The target is a polymerase nucleotidyl transferase domain-containing protein from Actinomycetota, possibly just one domain of it: MSFDHIDHAKLREICLRYGVAGLAVFGSVARNEDTPSSDIDLIYELSPGVELGWEIEDLAHELAEFFGRPVDLVSKRALHPLLREDVLTESKPVYAA

The starting design is an 85-residue minibinder: MSNKEKLKEFFKENPSVKKFIRLLLNLVGDGGDPKKIYNWIKERLKEYSEEMAEIFVKLVGDFENKSEEEQKEALLKFYFEVFLQ

Modelled complex:
Amino acid sequence: MSFDHIDHAKLREICLRYGVAGLAVFGSVARNEDTPSSDIDLIYELSPGVELGWEIEDLAHELAEFFGRPVDLVSKRALHPLLREDVLTESKPVYAA
Amino acid sequence: MSNKEKLKEFFKENPSVKKFIRLLLNLVGDGGDPKKIYNWIKERLKEYSEEMAEIFVKLVGDFENKSEEEQKEALLKFYFEVFLQ
């Protein structure tokens, strides 16, 4: 999957509305091992002091519409410390505030 | 099959339930109330299978007798073991 044609202004607008400070792709898409049917694994980090509630469903939906494929969100703060290192090493940023 | 393997197979067969529950587990790291998240997961599983709800309860352990910090740790362990391994 290529990110050369993404609308960075639209992605920034979505991320700002939910207080997302960083968003990166990991998993099969980041390793270029995905198929057209593969979900996009996204790791996100919220801005300091931002909390997320039920709107996490709306965030996932808007990102899925943006990328044109289903997404699987993973909170950086919820990720186990040992797995976090491996995930972040392979990840490819798509947004940073 | 172990309880963890039974639940993973259930999620493979029920991808919308899997996505919903995985999504909710992120909230444990982002300021969510672990008691609310635990109950939402339990009730969602129960709508599909009493057995799967019981398996979830067993995998997380004696949730209601844990401190809030222990409740968060139990849910994050569940997230890691079921969805991220």
């Amino acid at each position: 999957m290529s990110f050369d044609h993404i609308d960075h202004a639209k992605l920034r607008e979505i991320c700002l509305r939910y207080g997302v400070a960083g968003l990166a792709v990991f998993g099969s898409v980041a390793r270029n091992e995905d198929t057209p049917s593969s979900d996009i694994d996204l790791i996100y980090e919220l801005s300091p002091g931002v909390e997320l509630g039920w709107e996490i469903e709306d965030l996932a939906h808007e990102l899925a519409e943006f990328f044109g494929r289903p997404v699987d969100l993973v909170s950086k703060r919820a990720l186990h410390p040992l797995l976090r290192e491996d995930v972040l090493t392979e990840s490819k940023p798509v947004y940073a505030a | 099959m172990s309880n963890k393997e039974k639940l993973k197979e259930f999620f493979k067969e029920n991808p919308s339930v899997k996505k919903f529950i995985r999504l909710l587990l992120n909230l444990v790291g982002d300021g969510g109330d672990p008691k609310k998240i635990y109950n939402w997961i339990k009730e969602r599983l129960k709508e599909y299978s009493e057995e799967m709800a019981e398996i979830f309860v067993k995998l997380v352990g004696d949730f209601e007798n844990k401190s809030e910090e222990e409740q968060k740790e139990a849910l994050l362990k569940f997230y890691f073991e079921v969805f991220l391994q």

Binder helix 2 lies against a target strand running from V71 to S75 and a helical patch around target W54, I56 and E57. Binder helix 3 also reaches target W54, while helix 5 meets target A78, H80 and L83. All structures here are computer models, and each effect on binding is predicted from them rather than measured.

## Step 1: K19W + L27Y

Making K19W + L27Y in helix 2 is expected to hurt badly. In the starting design, binder K19 forms a salt bridge with target D72, and binder L27 rests against target L52, G53 and I56. The variant cannot be placed reliably. Lost charge or added bulk could be responsible, but the swaps cannot be judged separately. The starting design remains the current lead.

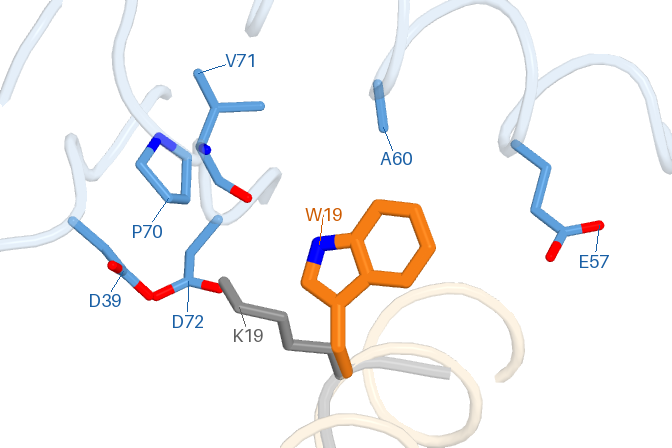
K19W is overlaid on the earlier pose near target D39, V71 and D72, with the old side chain gray, the new one orange and target residues blue. Dashes in these pictures mark polar contacts in a single prediction; the text counts only contacts that most of the models share.

## Step 2: L84F

L84F, in helix 5, is expected to help. Leucine only grazes target V74, L79 and L83, whereas phenylalanine packs against them, probably because its larger ring reaches farther into this hydrophobic patch. Although binder N26 loses contact with target Y44, the variant becomes the current lead.

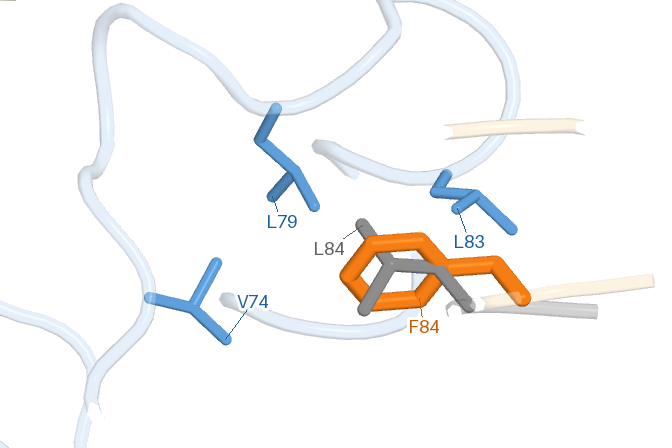
L84F is shown with target V74, L79 and L83.

## Step 3: L23I

The helix 2 swap L23I is expected to hurt considerably and is dropped. Leucine nestles among target I56, E57, A60 and L73, of which isoleucine keeps only E57. Binder K19 also loses a hydrogen bond to the backbone of target V71. These isomers branch at different carbons, so shape appears to matter beyond hydrophobicity alone.

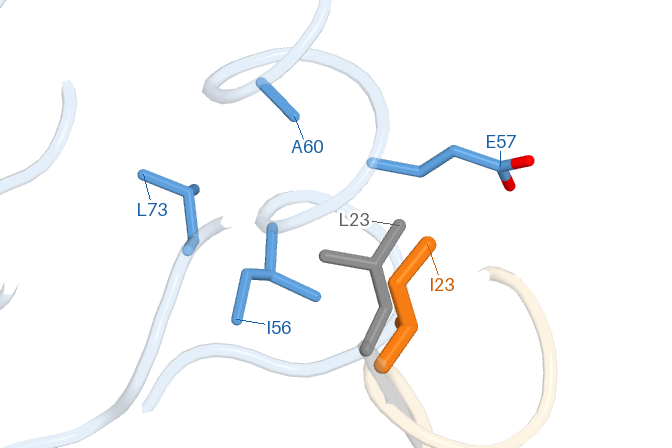
L23I appears among target I56, E57, A60 and L73.

## Step 4: L76I

In helix 5, L76I is expected to hurt a great deal. Leucine leans on target A78, but isoleucine makes no lasting contact with the target. Branching closer to the backbone may keep its bulk from reaching the small alanine side chain. Leucine stays.

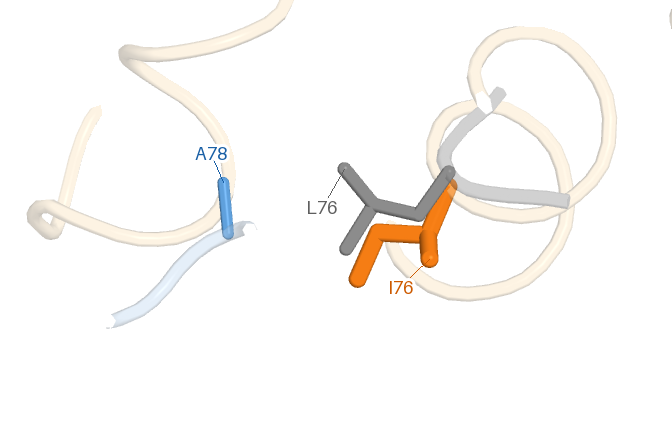
L76I is drawn beside target A78.

## Step 5: F80K

F80K is expected to hurt severely and is discarded. The phenylalanine on helix 5 lies against target H80, L82 and L83, and with lysine no dependable binding arrangement emerges. A charged, flexible chain is probably a poor substitute for a ring on this largely nonpolar surface.

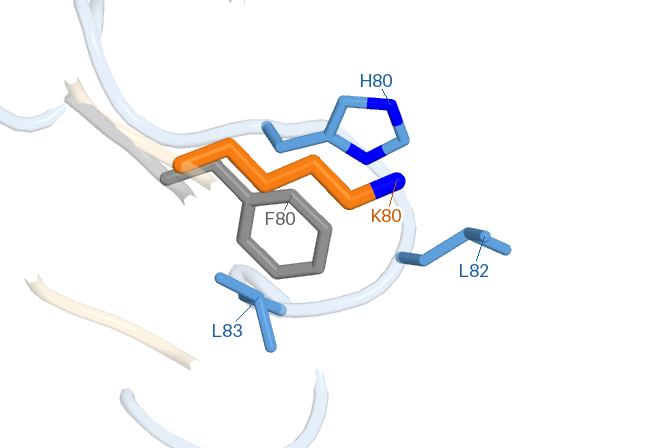
F80K is shown near target H80, L82 and L83.

## Step 6: N26F

Introducing N26F into helix 2 is expected to hurt greatly. Asparagine contacts target I56, V74 and S75 and hydrogen-bonds to the backbone of target L73 and S75. A phenylalanine side chain cannot make those bonds and needs more room, which may explain why the variant's placement is uncertain. The current lead is unchanged.

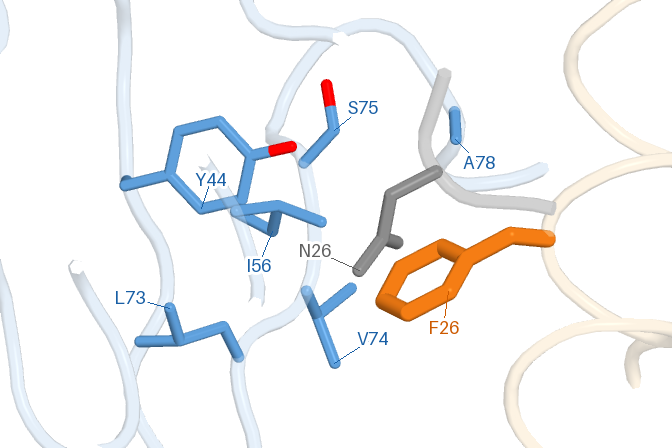
N26F appears with target I56, L73, V74 and S75.

## Step 7: G31N + Y79F

Together, G31N + Y79F are expected to help, and both enter the current lead. The loop glycine brushes target E51, while its replacement has no consistent partner. On helix 5, phenylalanine lacks tyrosine's hydroxyl but still contacts target A78. Meanwhile, binder L24 loses contact with target W54, and binder F84 with target L79. These contacts do not explain the gain, and neither swap can be credited alone.

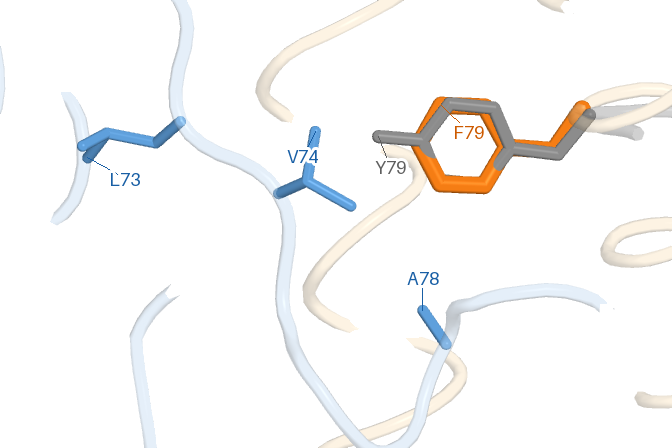
Y79F is shown with target L73, V74 and A78.

## Step 8: D30E

D30E, on helix 2, is expected to hurt markedly. Aspartate hydrogen-bonds to target Y44 and S75 and sits against Y44 and L46. Glutamate still engages target L46 and S75 but loses Y44. With the charge unchanged, the likely problem is an extra methylene that misplaces the carboxylate. Aspartate is retained.

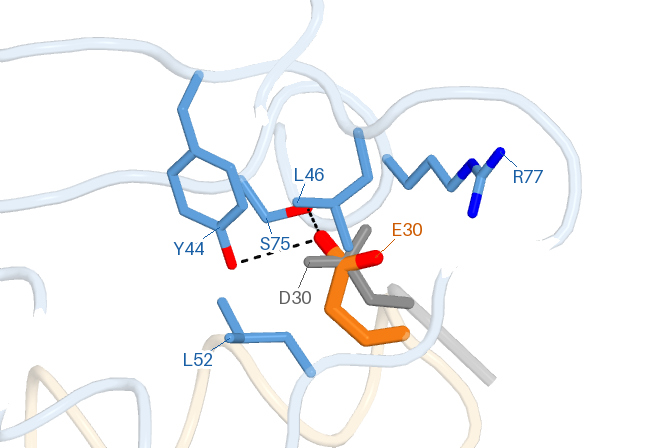
D30E is drawn near target Y44, L46 and S75.

## Step 9: L23W

The L23W swap is expected to hurt badly and is set aside. Leucine fits against target I56, E57, A60 and L73, while the tryptophan variant has no convincing docked position. Its double ring is probably too large. Taken with L23I, this suggests a site sensitive to both size and shape.

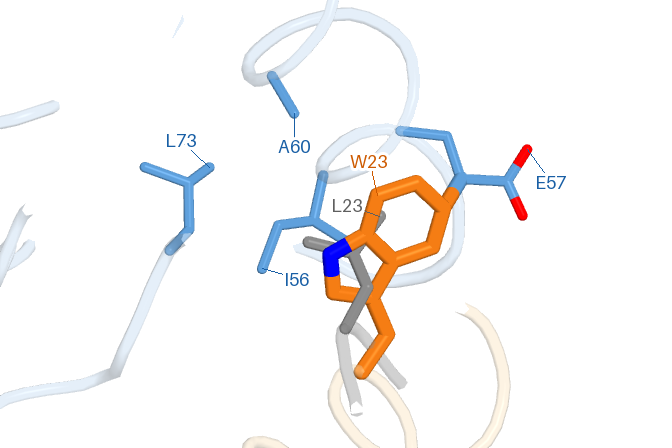
L23W is shown among target I56, E57, A60 and L73.

## Step 10: F20R

On helix 2, F20R is expected to help, and it joins the current lead. Phenylalanine's packing against target W54 gives way to a salt bridge between arginine and target E57. Binder L24 also regains contact with target W54. The benefit plausibly comes from adding a charge pair while other binder residues continue to cover the tryptophan.

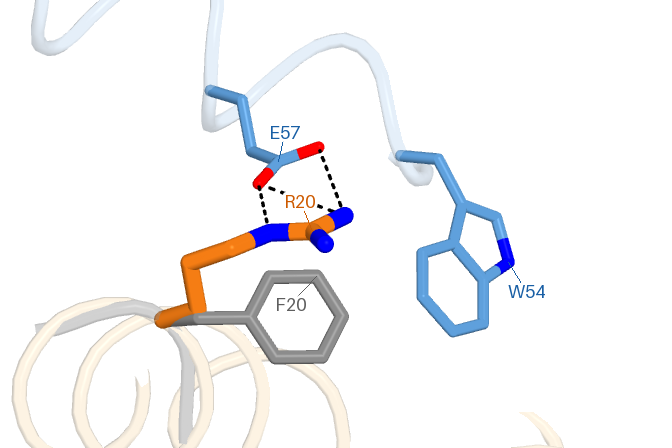
F20R appears beside target W54 and E57.

## Step 11: W40Q

W40Q, in helix 3, is expected to hurt substantially. Both side chains touch target W54, but the smaller, polar glutamine probably offers that ring a poorer surface. Binder F80 also loses contact with target L82, perhaps through a shift across the interface. The current lead keeps its tryptophan.

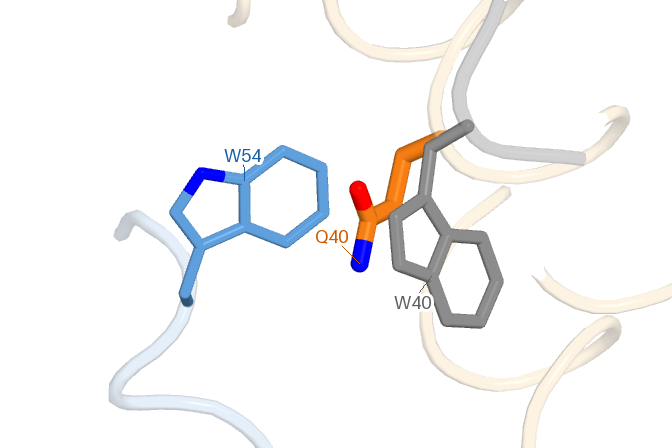
W40Q is drawn with target W54.

## Step 12: N26I

N26I is expected to hurt sharply and is not kept. In the current lead, asparagine touches target Y44, V74 and S75 and bonds to the backbone of target L73 and S75. The isoleucine variant yields no trustworthy pose. Like phenylalanine, it lacks a polar side chain, pointing to lost hydrogen bonds as a shared cause.

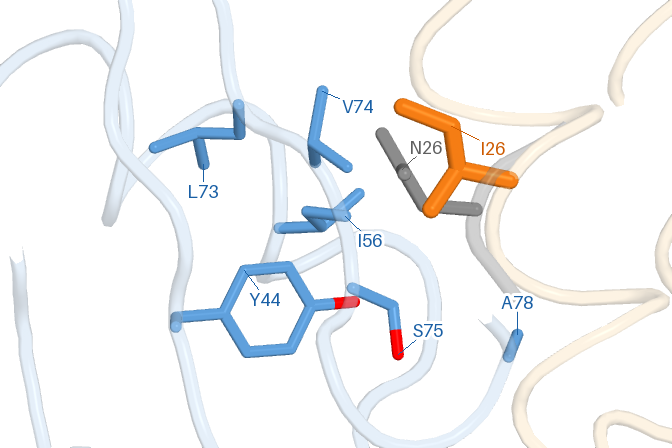
N26I appears near target Y44, L73, V74 and S75.

## Step 13: G29W + W40Y

Combining G29W + W40Y is expected to hurt heavily, so neither carries forward. Binder G29, in helix 2, skims target R77 and A78, while binder W40 meets target W54. Where the variant sits is unclear. A tryptophan in place of glycine might crowd the target, or tyrosine might cover target W54 less well.

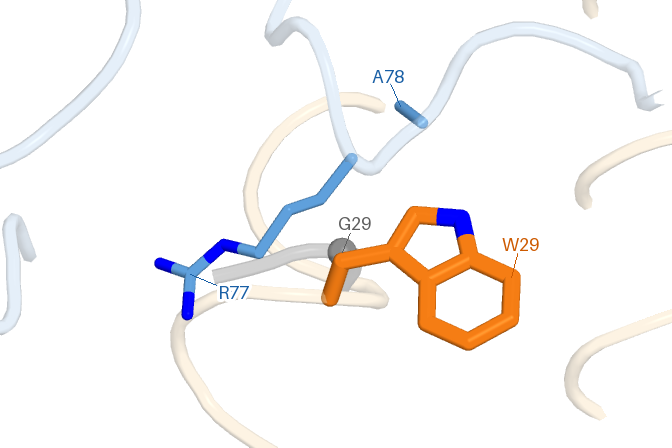
G29W is shown beside target R77 and A78.

## Step 14: L76G

Removing a side chain with L76G is expected to hurt greatly. Leucine's contact with target A78 disappears, and glycine only grazes target H80. Binder N26 gains target I56, but binder R22, F79 and F84 lose their packing against target D72, A78 and V74, respectively. As with L76I, insufficient reach seems likely, and glycine may also loosen the helix. Leucine stays.

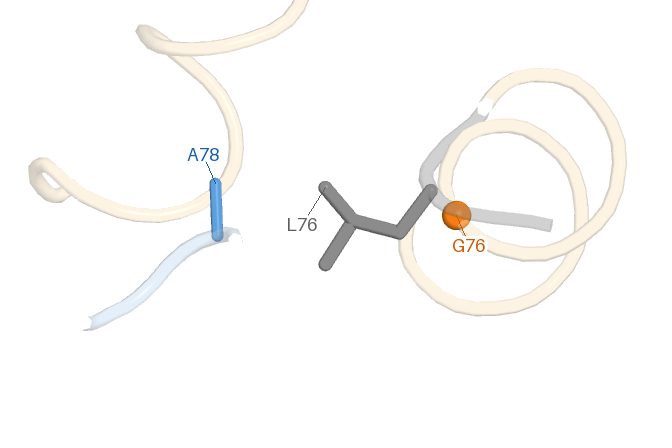
L76G appears with target A78.

## Step 15: D30S

D30S is expected to hurt severely, leaving the current lead in place. Aspartate bonds to target Y44 and S75, whereas the serine variant cannot be positioned with confidence. Serine is shorter and uncharged, and may be unable to span both partners. Alongside D30E, this suggests a need for a carboxylate at a particular distance from the helix.

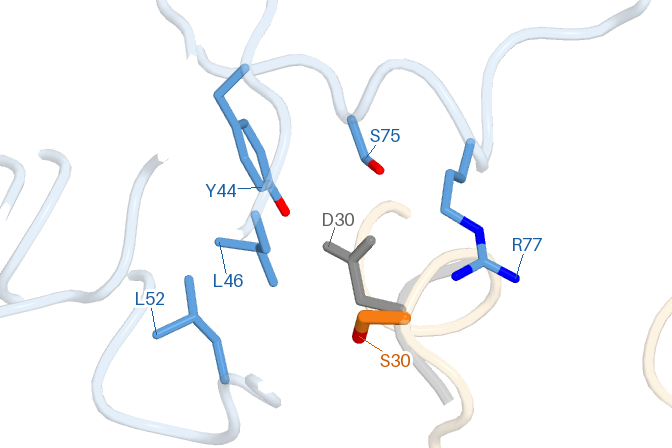
D30S is drawn among target Y44, L46 and S75.

## Step 16: N26F + F84Y

The pair N26F + F84Y is expected to hurt considerably and is dropped. Binder F26 contacts target V74, S75 and A78 but lacks asparagine's bonds to the target backbone. Binder Y84 keeps phenylalanine's contact with target L83 but loses V74.

Elsewhere, binder W40 gains target G53, and binder R44 meets target W54 and forms a salt bridge with target E57. However, target D72 loses its salt bridge to binder K19 and its packing with binder R22, and binder L23 loses target A60. The new contacts apparently fail to offset the losses. Since N26F alone is unfavorable in step 6, the effect of F84Y remains unknown.

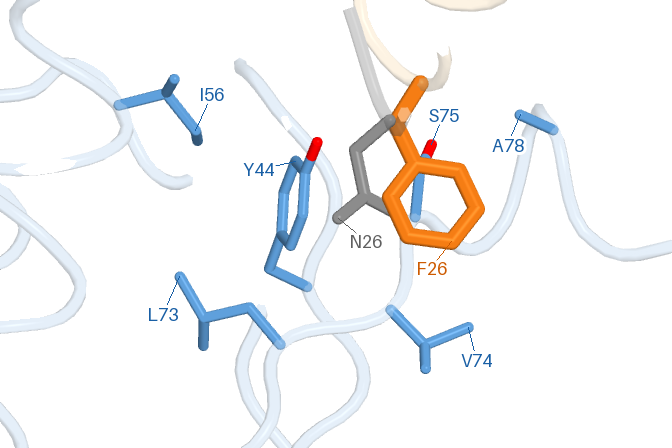
N26F is shown near target L73, V74, S75 and A78.

## Step 17: L27V + F80E

L27V + F80E is expected to hurt badly, and neither swap is kept. Binder L27 lies against target G53, W54 and I56, and binder F80 against target H80, L82 and L83. No reliable complex emerges for the variant. Valine may be too short, and glutamate, like lysine in step 5, may suit the nonpolar patch poorly, but their effects cannot be separated.

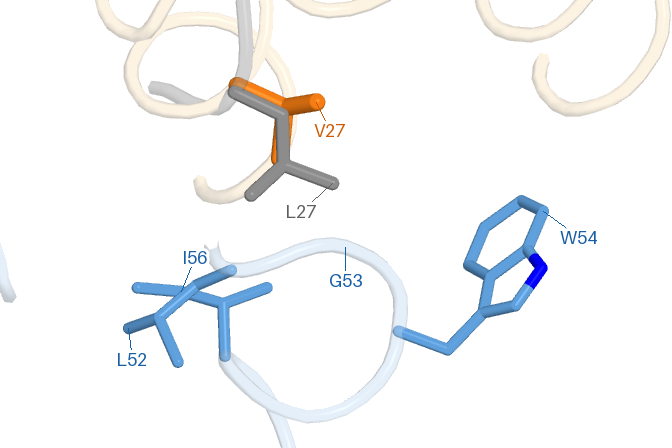
L27V appears with target L52, G53, W54 and I56.

## The resulting design

The best design carries F20R + G31N + Y79F + L84F and is predicted to bind far better than the start, with a confidently modelled interface.

Its sequence is: MSNKEKLKEFFKENPSVKKRIRLLLNLVGDNGDPKKIYNWIKERLKEYSEEMAEIFVKLVGDFENKSEEEQKEALLKFFFEVFFQ

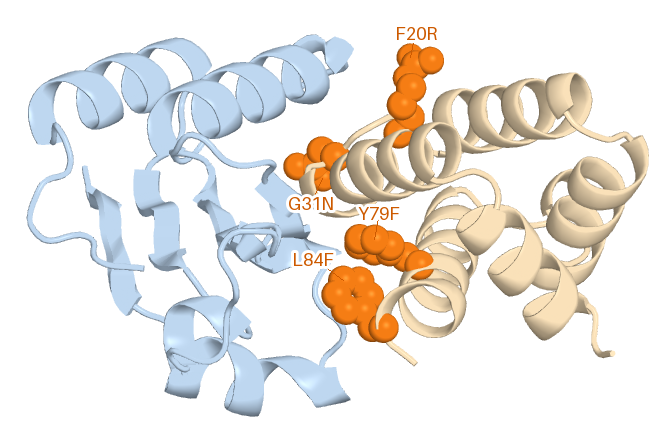
The final complex shows the target in pale blue and the binder in pale orange, with side chains that differ from the start as orange spheres.

## What the target wants

Along binder helix 2, the predictions favor precise fit: leucine at 23 against target I56, E57, A60 and L73, asparagine at 26 for the backbone of target L73 and S75, and aspartate at 30 for target Y44 and S75. Arginine at 20 is favored opposite target E57. Binder K19 and R22 also pair with target D72, and binder L27 adds nonpolar packing, though none of these three is tested alone.

Beyond that helix, the predictions favor large hydrophobic side chains: binder W40 on target W54, binder L76 on target A78, binder F80 on target H80, L82 and L83, and binder F84 on target V74 and L83. Binder N31 and F79 are supported only as a pair.

The predictions argue against reshaping the binder's leucines at 23 and 76, making 26 nonpolar, lengthening or shortening 30, putting glutamine at 40, or charging 80. Even conservative swaps can carry a large predicted cost where the fit is close.